Researcher: What are the two starting sequences?

Modeller: The target is an endonuclease from the Bacteroidota/Chlorobiota group, and the chain shown may be only one domain of it.
Target sequence: MPYYVYITTNPGRSTLFIGMSDNLCEQLNEHYKNRGDRQTFPGRYYCYKLIYYETYKTAQKAIEREKELKKWSHKKKKTLIENENPQWEFINYL
The binder is a nanobody of 118 residues, numbered sequentially along the chain shown.
Starting binder sequence: QVQLQESGGGLVQAGGSLRLSCAGSGRTSGISSMAWFRQAPGKEREFVSSIRLSGGTTVYRDSVKGRFTIARDNAANAVYLQMNSLKPEDTAVYYCAAFGPRFLGRYWGQGTQVTVSS

Backbone model:
């Protein structure tokens, strides 16, 4: 069972959210259901569209990577996405 | 299993133009998009432009919008990068890349040097 470190964005691709989950499909459904909920960042900024993910065998490695990505500038996160998903395609299936 | 070969690089004066080509060979049926990246000495490789082979949707880095155009040649299995109004900051090795669906499979060419003199 993999652990996911992932990046979601709003439909306009202007705002990025970094998250971690052991069930990415359920997590994405939660982001979608919570759109507009100002109490969470992904809800407030409508970051329910998946554009990038990595998998890890252990929670510890996923946690470390999530912390690393959250420290990155927007430009650095954008570069990571461009290197692997240069079309910024939304990933609708896992 | 997919080979990419870039051509069209060279030396050009600032304000000039170059057209890069990328020809793909091998098993290209699994490729969904193609892109150009560049790497200047001492810098990390950076995205320049991409094109989706189905439908032709294009993406550009902000610093090249309006100056560079990516296009697919329907008659040949090739992708082009038309580079206009070149600046010394555009000096780099330009790499062609091909991507499978859902960023599965990634292939790189060997690169072509572009040098823009002031």
């Amino acid at each position: 069972m993999p652990y996911y470190v992932y990046i979601t964005t709003n439909p306009g691709r202007s705002t990025l959210f970094i998250g971690m989950s052991d069930n990415l499909c359920e997590q994405l459904n939660e982001h979608y259901k919570n759109r507009g909920d100002r109490q969470t960042f992904p809800g407030r900024y409508y970051c329910y569209k998946l554009i990038y993910y990595e998998t890890y065998k252990t929670a510890q490695k996923a946690i470390e990577r999530e912390k690393e990505l959250k420290k990155w500038s927007h430009k650095k996160k954008k570069t990571l996405i461009e290197n692997e998903n240069p079309q910024w395609e939304f990933i609708n299936y896992l | 299993q997919v080979q990419l070969q870039e051509s069209g690089g060279g030396l050009v004066q600032a304000g000039g133009s170059l057209r890069l080509s990328c020809a793909g060979s091998g098993r290209t049926s699994g490729i969904s998009s193609m892109a150009w990246f560049r790497q200047a000495p001492g810098k990390e490789r950076e995205f320049v432009s991409s094109i989706r082979l189905s439908g032709g949707t294009t993406v550009y880095r902000d610093s090249v919008k309006g100056r560079f155009t990516i296009a697919r040649d329907n008659a040949a299995n090739a992708v082009y990068l038309q580079m206009n109004s070149l600046k010394p900051e555009d000096t780099a090795v330009y790499y062609c890349a091909a991507f499978g669906p859902r960023f599965l499979g990634r292939y790189w060419g060997q690169g072509t040097q572009v040098t823009v003199s002031s």

Researcher: Where does the binder sit on the target?

Modeller: In the model, it covers a helix end carrying Glu82, Asn83 and Glu84, the loop from Asn85 through Pro86, Gln87, Trp88 and Glu89 to Ile91, and the strand residues Tyr52 and Tyr53. Binder CDR2 lies over Pro86, Gln87 and Glu89. CDR3 covers the helix end, the tyrosines and Ile91. Framework residues Phe37 and Phe47 add contacts with Glu82 and its neighbours. Structures and outcomes alike are computational estimates, whether they show a gain, a loss or no change; none is a measurement.

Researcher: Round 1 is R106G, in CDR3. Is this variant a stronger binder?

Modeller: No, it's predicted to be a weaker one, so the starting design stays the best design so far. The binder's Arg106 forms a salt bridge with target Glu84, and its side chain hydrogen-bonds to the backbone of Asn83. The model gives no reliable placement for Gly106, but glycine has no side chain to make either contact, which probably explains the drop.

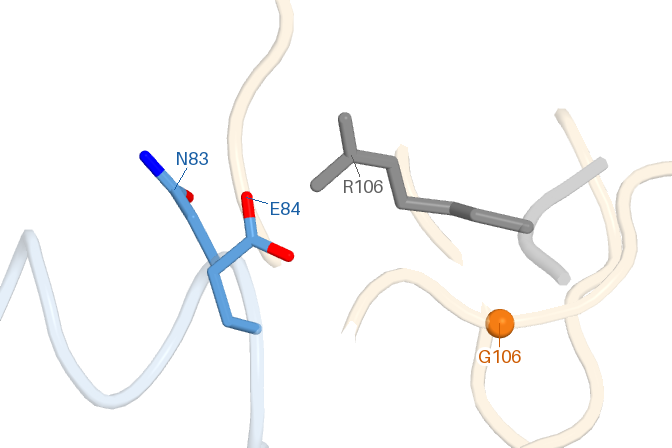
Close-up of R106G beside target residues Asn83 and Glu84, with the old side chain in gray, the new one in orange and the target's residues in blue. These views use one predicted model apiece and draw its polar contacts as dashes; the text goes by what most predictions agree on, which may be fewer bonds.

Researcher: Round 2 is V59I, in CDR2. Does it raise, lower or preserve binding to the target?

Modeller: Raises it, by prediction, and Ile59 is carried forward. Val59 lies against target Gln87, and Ile59 does the same. The listed contact doesn't change, so the likeliest reason is modest: isoleucine is slightly larger and offers more nonpolar surface at the same spot.

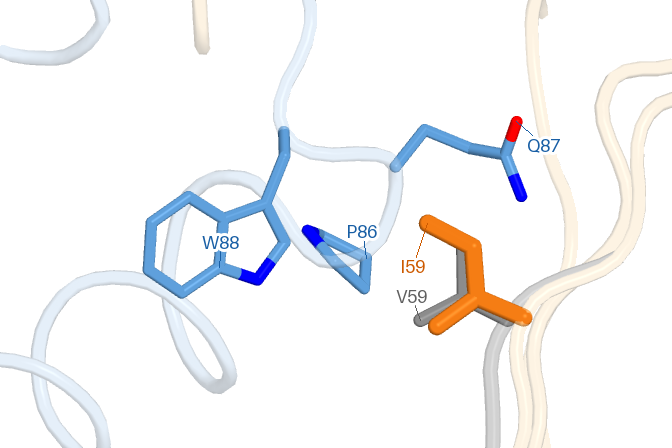
Close-up of V59I with target residues Pro86, Gln87 and Trp88.

Researcher: Round 3 is R102G, in CDR3. If I'm deciding whether to order this variant, does it bind better or worse than the best design so far?

Modeller: Neither; the prediction is about the same, and Arg102 stays. Arg102 rests against target Leu94, while Gly102 has only slight contact with Tyr53 and Ile91. Losing a large charged side chain at no predicted cost suggests that Arg102 contributes little here.

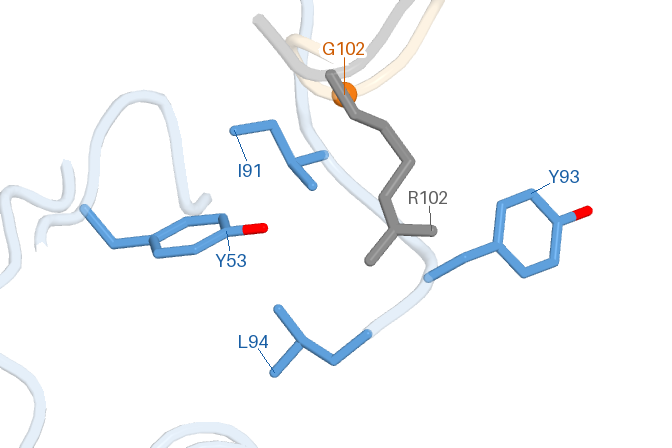
Close-up of R102G with target residues Tyr53, Ile91, Tyr93 and Leu94.

Researcher: Round 4 is F103I, next door in CDR3. Does it weaken or strengthen binding?

Modeller: Neither; predicted binding holds steady, and Phe103 is kept. Phe103 touches target Tyr52, Tyr53, Glu84, Asn85 and Ile91. Ile103 loses both tyrosines and Glu84, keeps Asn85 and Ile91, and picks up Glu89. The binder's Arg102 also gains a contact with Tyr93. These gains may offset the losses, since isoleucine is still a sizeable nonpolar side chain.

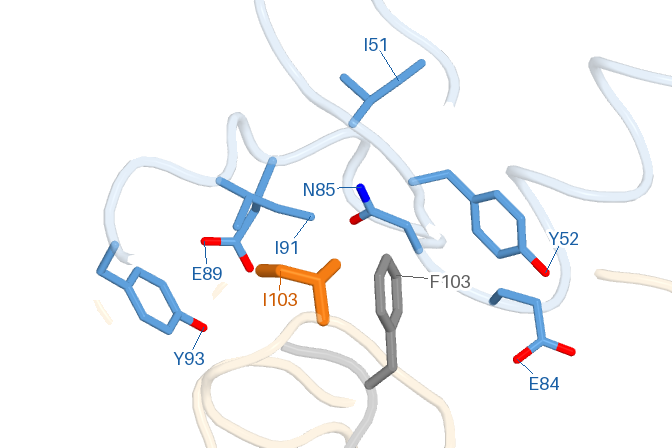
Close-up of F103I with target residues Ile51, Tyr52, Glu84, Asn85, Glu89, Ile91 and Tyr93.

Researcher: Round 5 is S50N, in CDR2. Weaker or stronger?

Modeller: Weaker, and by a large predicted margin, so Ser50 stays. Ser50 is busy for its size. Its side chain hydrogen-bonds to the backbone of target Pro86, its own backbone hydrogen-bonds to Gln87, and it has a further hydrogen bond with Gln87 while touching both residues. Asn50 can't be placed with confidence, so its contacts are unknown. Asparagine is polar too, which makes its extra size the more likely problem.

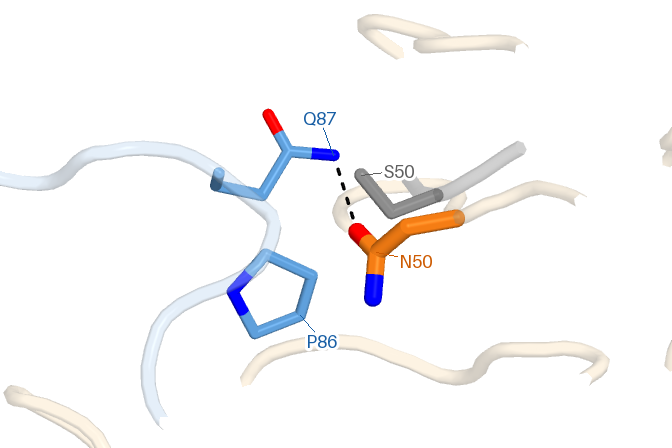
Close-up of S50N with target residues Pro86 and Gln87.

Researcher: Round 6 is F99L, in CDR3. Should I expect it to leave binding intact, or change it?

Modeller: Change it, much for the worse, according to the prediction. Phe99 remains. It lies against target Pro86, and the model offers no dependable position for Leu99. Leucine is nonpolar as well, so greasiness alone doesn't seem to be enough; the flat aromatic ring is probably what matters beside the proline.

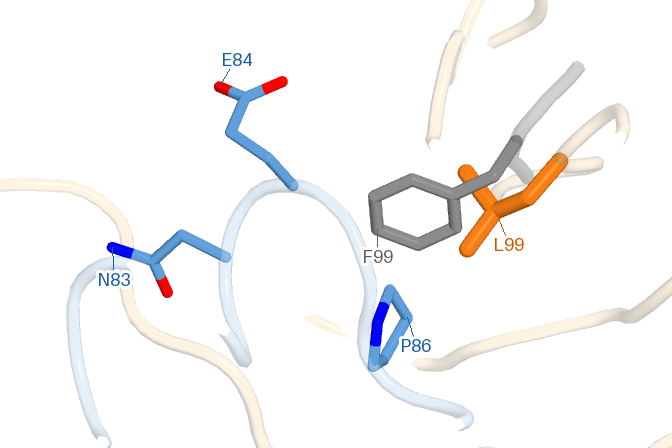
Close-up of F99L with target residues Asn83, Glu84 and Pro86.

Researcher: Round 7 is R106Y. Is that a stronger binder?

Modeller: No, it's predicted to be far weaker, and Arg106 is retained. The arginine's salt bridge with target Glu84 and its side-chain hydrogen bond to the backbone of Asn83 are both at stake. Where Tyr106 would settle is unclear, but tyrosine carries no positive charge to pair with Glu84, which is a plausible reason for the loss.

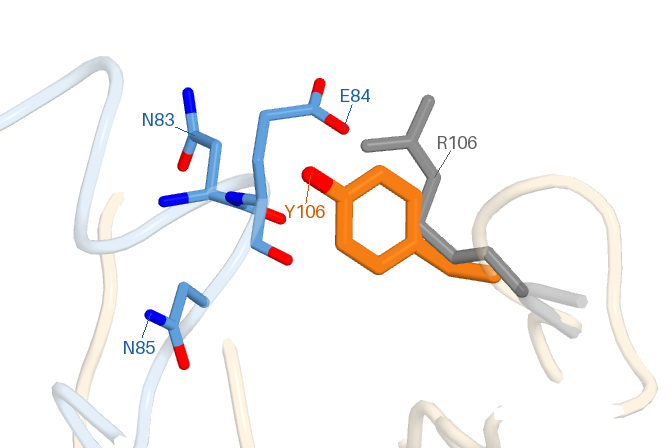
Close-up of R106Y, laid onto the earlier design's pose, with target residues Asn83, Glu84 and Asn85.

Researcher: Round 8 is R106K. Does it raise, lower or preserve binding?

Modeller: Raises it, the model predicts, and Lys106 joins Ile59 in the best design so far. Lys106 keeps the salt bridge with target Glu84, though the hydrogen bond to the backbone of Asn83 is absent from this model. Elsewhere, the binder's Arg52 gains contact with Glu89. Keeping the positive charge fits a design that still binds, but the contacts don't clearly show why lysine should beat arginine.

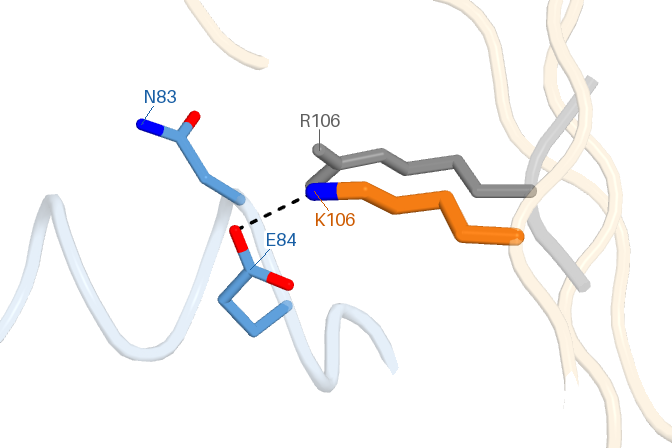
Close-up of R106K with target residues Asn83 and Glu84.

Researcher: Round 9 pairs two CDR3 substitutions, R102V and F103L. Does the double variant bind better or worse than the best design so far?

Modeller: Better, by prediction, and both are carried forward. Arg102 touches target Ile91 and Tyr93; Val102 instead meets Asn85, Glu89 and Ile91. Leu103 keeps Phe103's contacts with Tyr52, Tyr53, Glu84 and Ile91 but gives up Asn85. Arg52's contact with Glu89 also drops out. A nonpolar pair probably suits the surface around Ile91, but neither substitution is tested alone, so the credit can't be divided.

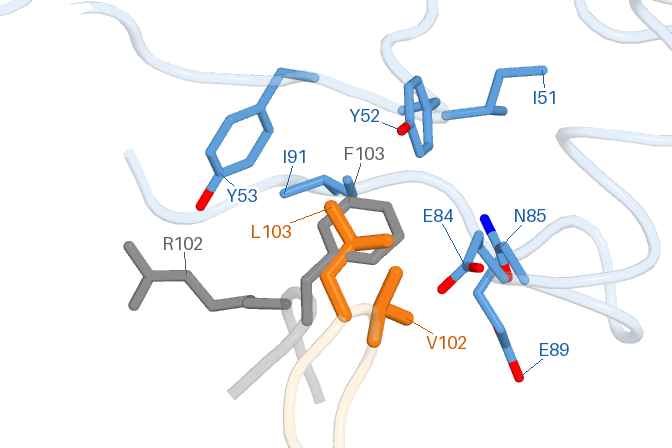
Close-up of R102V and F103L with target residues Ile51, Tyr52, Tyr53, Glu84, Asn85, Glu89 and Ile91.

Researcher: Round 10 is I59L, in CDR2. Does it weaken or strengthen binding?

Modeller: Neither; it's predicted to be about level, and Ile59 stays. Both side chains lie against target Gln87. Leucine and isoleucine are equally nonpolar and have the same number of atoms, so a tie is unsurprising.

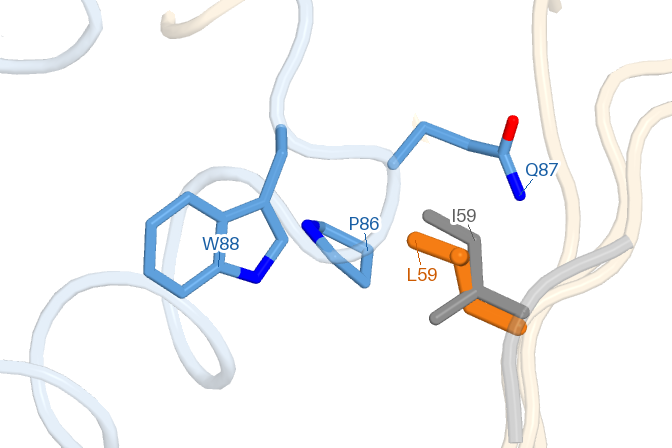
Close-up of I59L with target residues Pro86, Gln87 and Trp88.

Researcher: Round 11 is S50D. Weaker or stronger?

Modeller: Weaker, with a large predicted drop, so Ser50 is kept. The serine's hydrogen bonds with target Pro86 and Gln87 are again what is put at risk, and Asp50 has no trustworthy modelled position. Aspartate adds both size and negative charge. Since uncharged asparagine fares just as badly here, size is the reason that covers both.

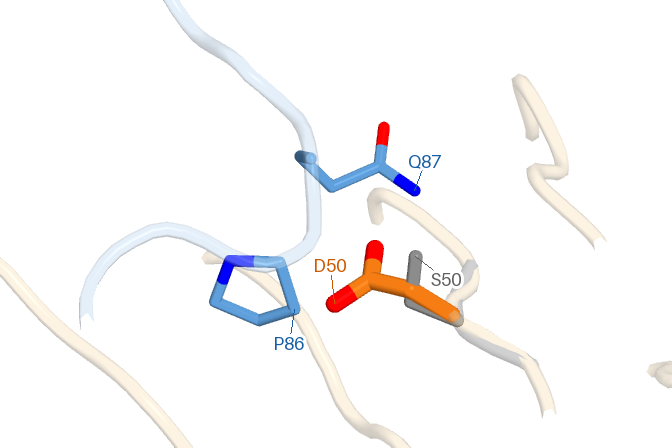
Close-up of S50D, laid onto the earlier design's pose, with target residues Pro86 and Gln87.

Researcher: Round 12 is S50Y. Should I expect it to leave binding intact, or change it?

Modeller: Change it, sharply for the worse in the prediction, and Ser50 stays put. Tyr50 is far bulkier than the serine that sits so close to target Pro86 and Gln87. Its own contacts can't be read from the model, but crowding is the simplest inference.

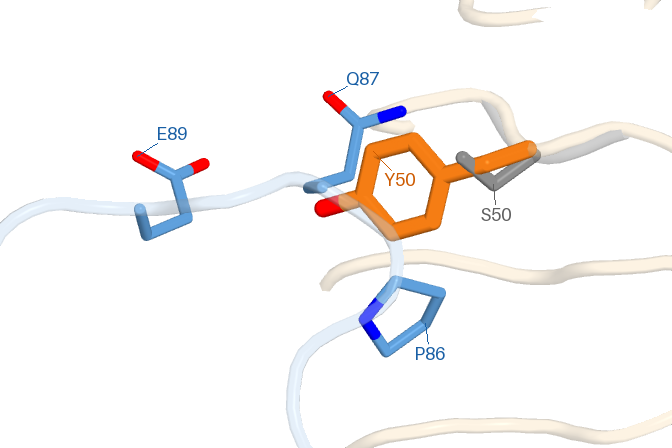
Close-up of S50Y, laid onto the earlier design's pose, with target residues Pro86, Gln87 and Glu89.

Researcher: Round 13 is I59T. Is that a stronger binder?

Modeller: No, it's predicted to be weaker, so Ile59 holds its place. Ile59's contact with target Gln87 is replaced by a hydrogen bond from Thr59's side chain to the backbone of Pro86. Other contacts disappear: Ala35 with Pro86, Phe37 with Glu82, and Ser50's backbone hydrogen bond to Gln87. The new bond apparently doesn't make up for the lost nonpolar surface and these wider losses.

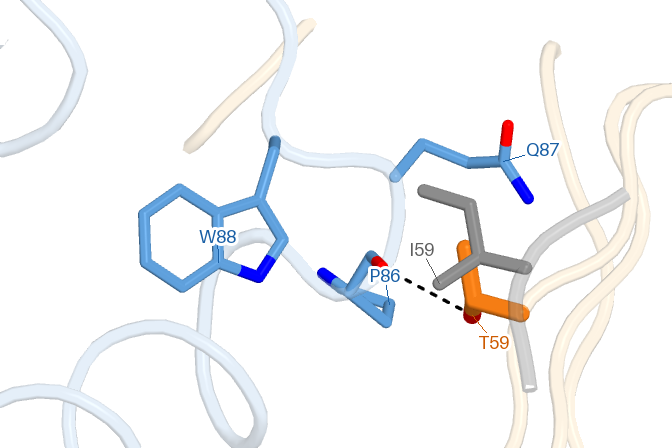
Close-up of I59T with target residues Pro86, Gln87 and Trp88.

Researcher: Round 14 is T57S, also in CDR2. Does it raise, lower or preserve binding?

Modeller: Preserves it, as far as the model can tell, and Thr57 is kept. The contact at this position is a hydrogen bond from the binder's own backbone to target Gln87, and Ser57 makes it too. A bond that doesn't use the side chain can plausibly survive so small a trim.

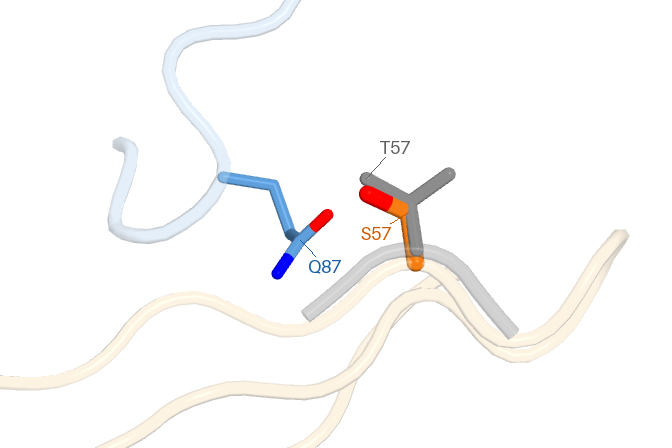
Close-up of T57S with target residue Gln87.

Researcher: Round 15 is V102E, in CDR3. Does it bind better or worse than the best design so far?

Modeller: Worse, by a wide predicted margin, so Val102 remains. Val102 touches target Asn85, Glu89 and Ile91. Glu102 keeps Ile91, adds Asn92 and Tyr93, and hydrogen-bonds to the backbone of both. Leu103 gains Asn85, but Phe37 loses Glu82, Phe99 loses Glu84, and Lys106 loses its hydrogen bond to the backbone of Asn83. More local contacts don't mean a better binder here; adding negative charge to a site already rich in glutamates is a likely cause.

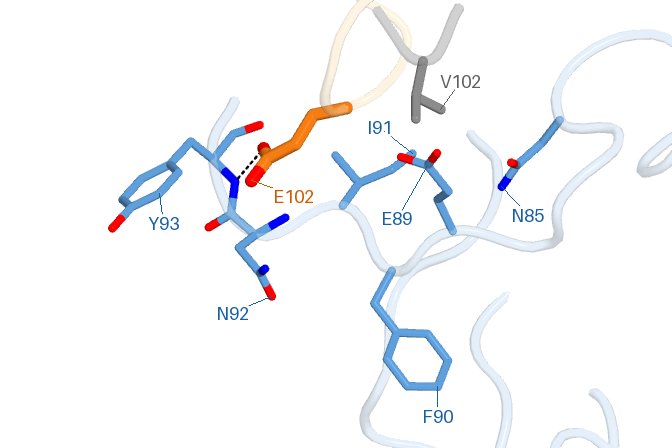
Close-up of V102E with target residues Asn85, Glu89, Phe90, Ile91, Asn92 and Tyr93.

Researcher: Round 16 combines R52E and I59W, both in CDR2. Does the pair weaken or strengthen binding?

Modeller: Weakens it greatly, in the prediction, and neither is adopted. Arg52 touches target Gln87 and forms a salt bridge with Glu89, while Ile59 lies against Gln87. Neither new side chain has a clear modelled position. Glu52 would put a negative charge where a positive one pairs with Glu89, a likely contributor, but the effect of Trp59 can't be separated from it.

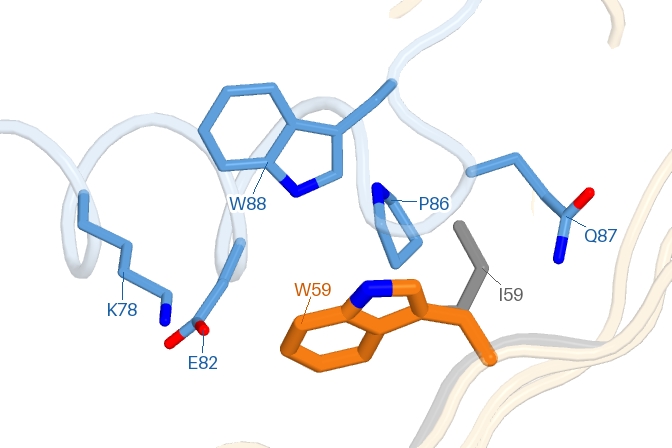
Close-up of I59W, laid onto the earlier design's pose, with target residues Lys78, Glu82, Pro86, Gln87 and Trp88.

Researcher: Round 17 is F99Y, in CDR3. Weaker or stronger?

Modeller: Stronger, the model predicts, and Tyr99 is carried forward. Phe99 touches target Glu84 and Pro86. Tyr99 keeps both, adds contact with Asn83, and hydrogen-bonds to that residue's backbone. Tyrosine retains the aromatic ring and adds a hydroxyl, so the extra hydrogen bond is a reasonable explanation.

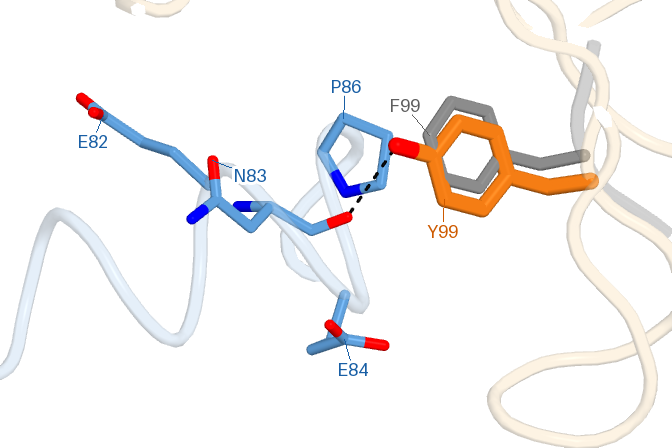
Close-up of F99Y with target residues Glu82, Asn83, Glu84 and Pro86.

Researcher: Round 18 pairs I51N, in CDR2, with K106N, in CDR3. Should I expect binding to stay intact, or change?

Modeller: Change, and much for the worse, by prediction; both are left out. Ile51 makes only marginal contact with target Gln87, whereas Lys106 has a salt bridge with Glu84 and a side-chain hydrogen bond to the backbone of Asn83. The model doesn't show convincingly where either asparagine goes. Losing the positive charge at 106 probably hurts, but the two substitutions come together, so the share owed to I51N is unknown.

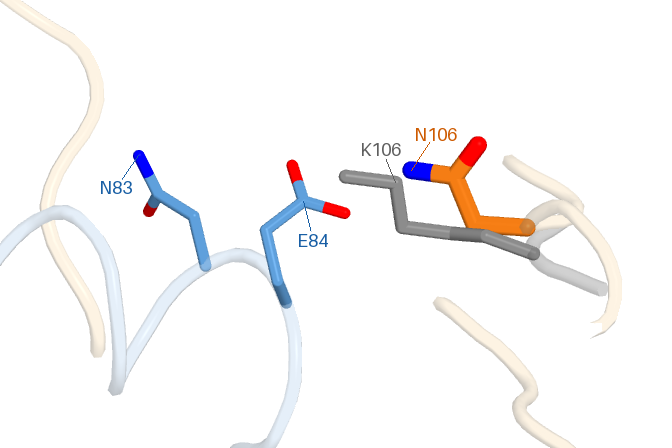
Close-up of K106N, laid onto the earlier design's pose, with target residues Asn83 and Glu84.

Researcher: Which design finishes as the overall best?

Modeller: The one from round 17, which carries V59I, F99Y, R102V, F103L and R106K. It's predicted to bind far better than the starting design, though confidence in its modelled interface is only moderate.
Final binder sequence: QVQLQESGGGLVQAGGSLRLSCAGSGRTSGISSMAWFRQAPGKEREFVSSIRLSGGTTIYRDSVKGRFTIARDNAANAVYLQMNSLKPEDTAVYYCAAYGPVLLGKYWGQGTQVTVSS

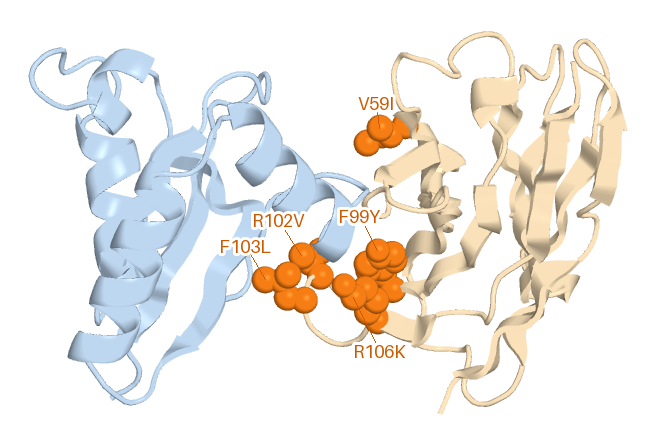
The whole final complex, with the target in pale blue, the binder in pale orange and the side chains that differ from the start as orange spheres.

Researcher: So what does this target want from a binder?

Modeller: The predictions favor a small residue at 50, where serine bonds with target Pro86 and Gln87 and all three larger replacements fail badly. At 99 they favor an aromatic ring against Pro86, ideally tyrosine, which also reaches the backbone of Asn83; leucine isn't enough. At 106 they favor a positive charge facing Glu84, with lysine ahead of arginine, and glycine and tyrosine both lose.

Position 59 prefers a nonpolar side chain against Gln87: isoleucine and leucine tie, valine trails, and threonine is worse. Around Ile91, valine at 102 and leucine at 103 do well together, though their separate shares are unknown. Position 103 also tolerates a swap from phenylalanine to isoleucine in an earlier background. Arg52 looks worth keeping for its salt bridge with Glu89, but its only test is tied to another substitution. At 57, threonine and serine serve equally well, as the backbone makes the bond.

What to avoid is bulk at 50, a polar side chain at 59, and negative charge near the target's glutamates, most clearly at 102. It's also unwise to judge a variant by its number of contacts: Glu102 gains several and is still predicted to bind far worse.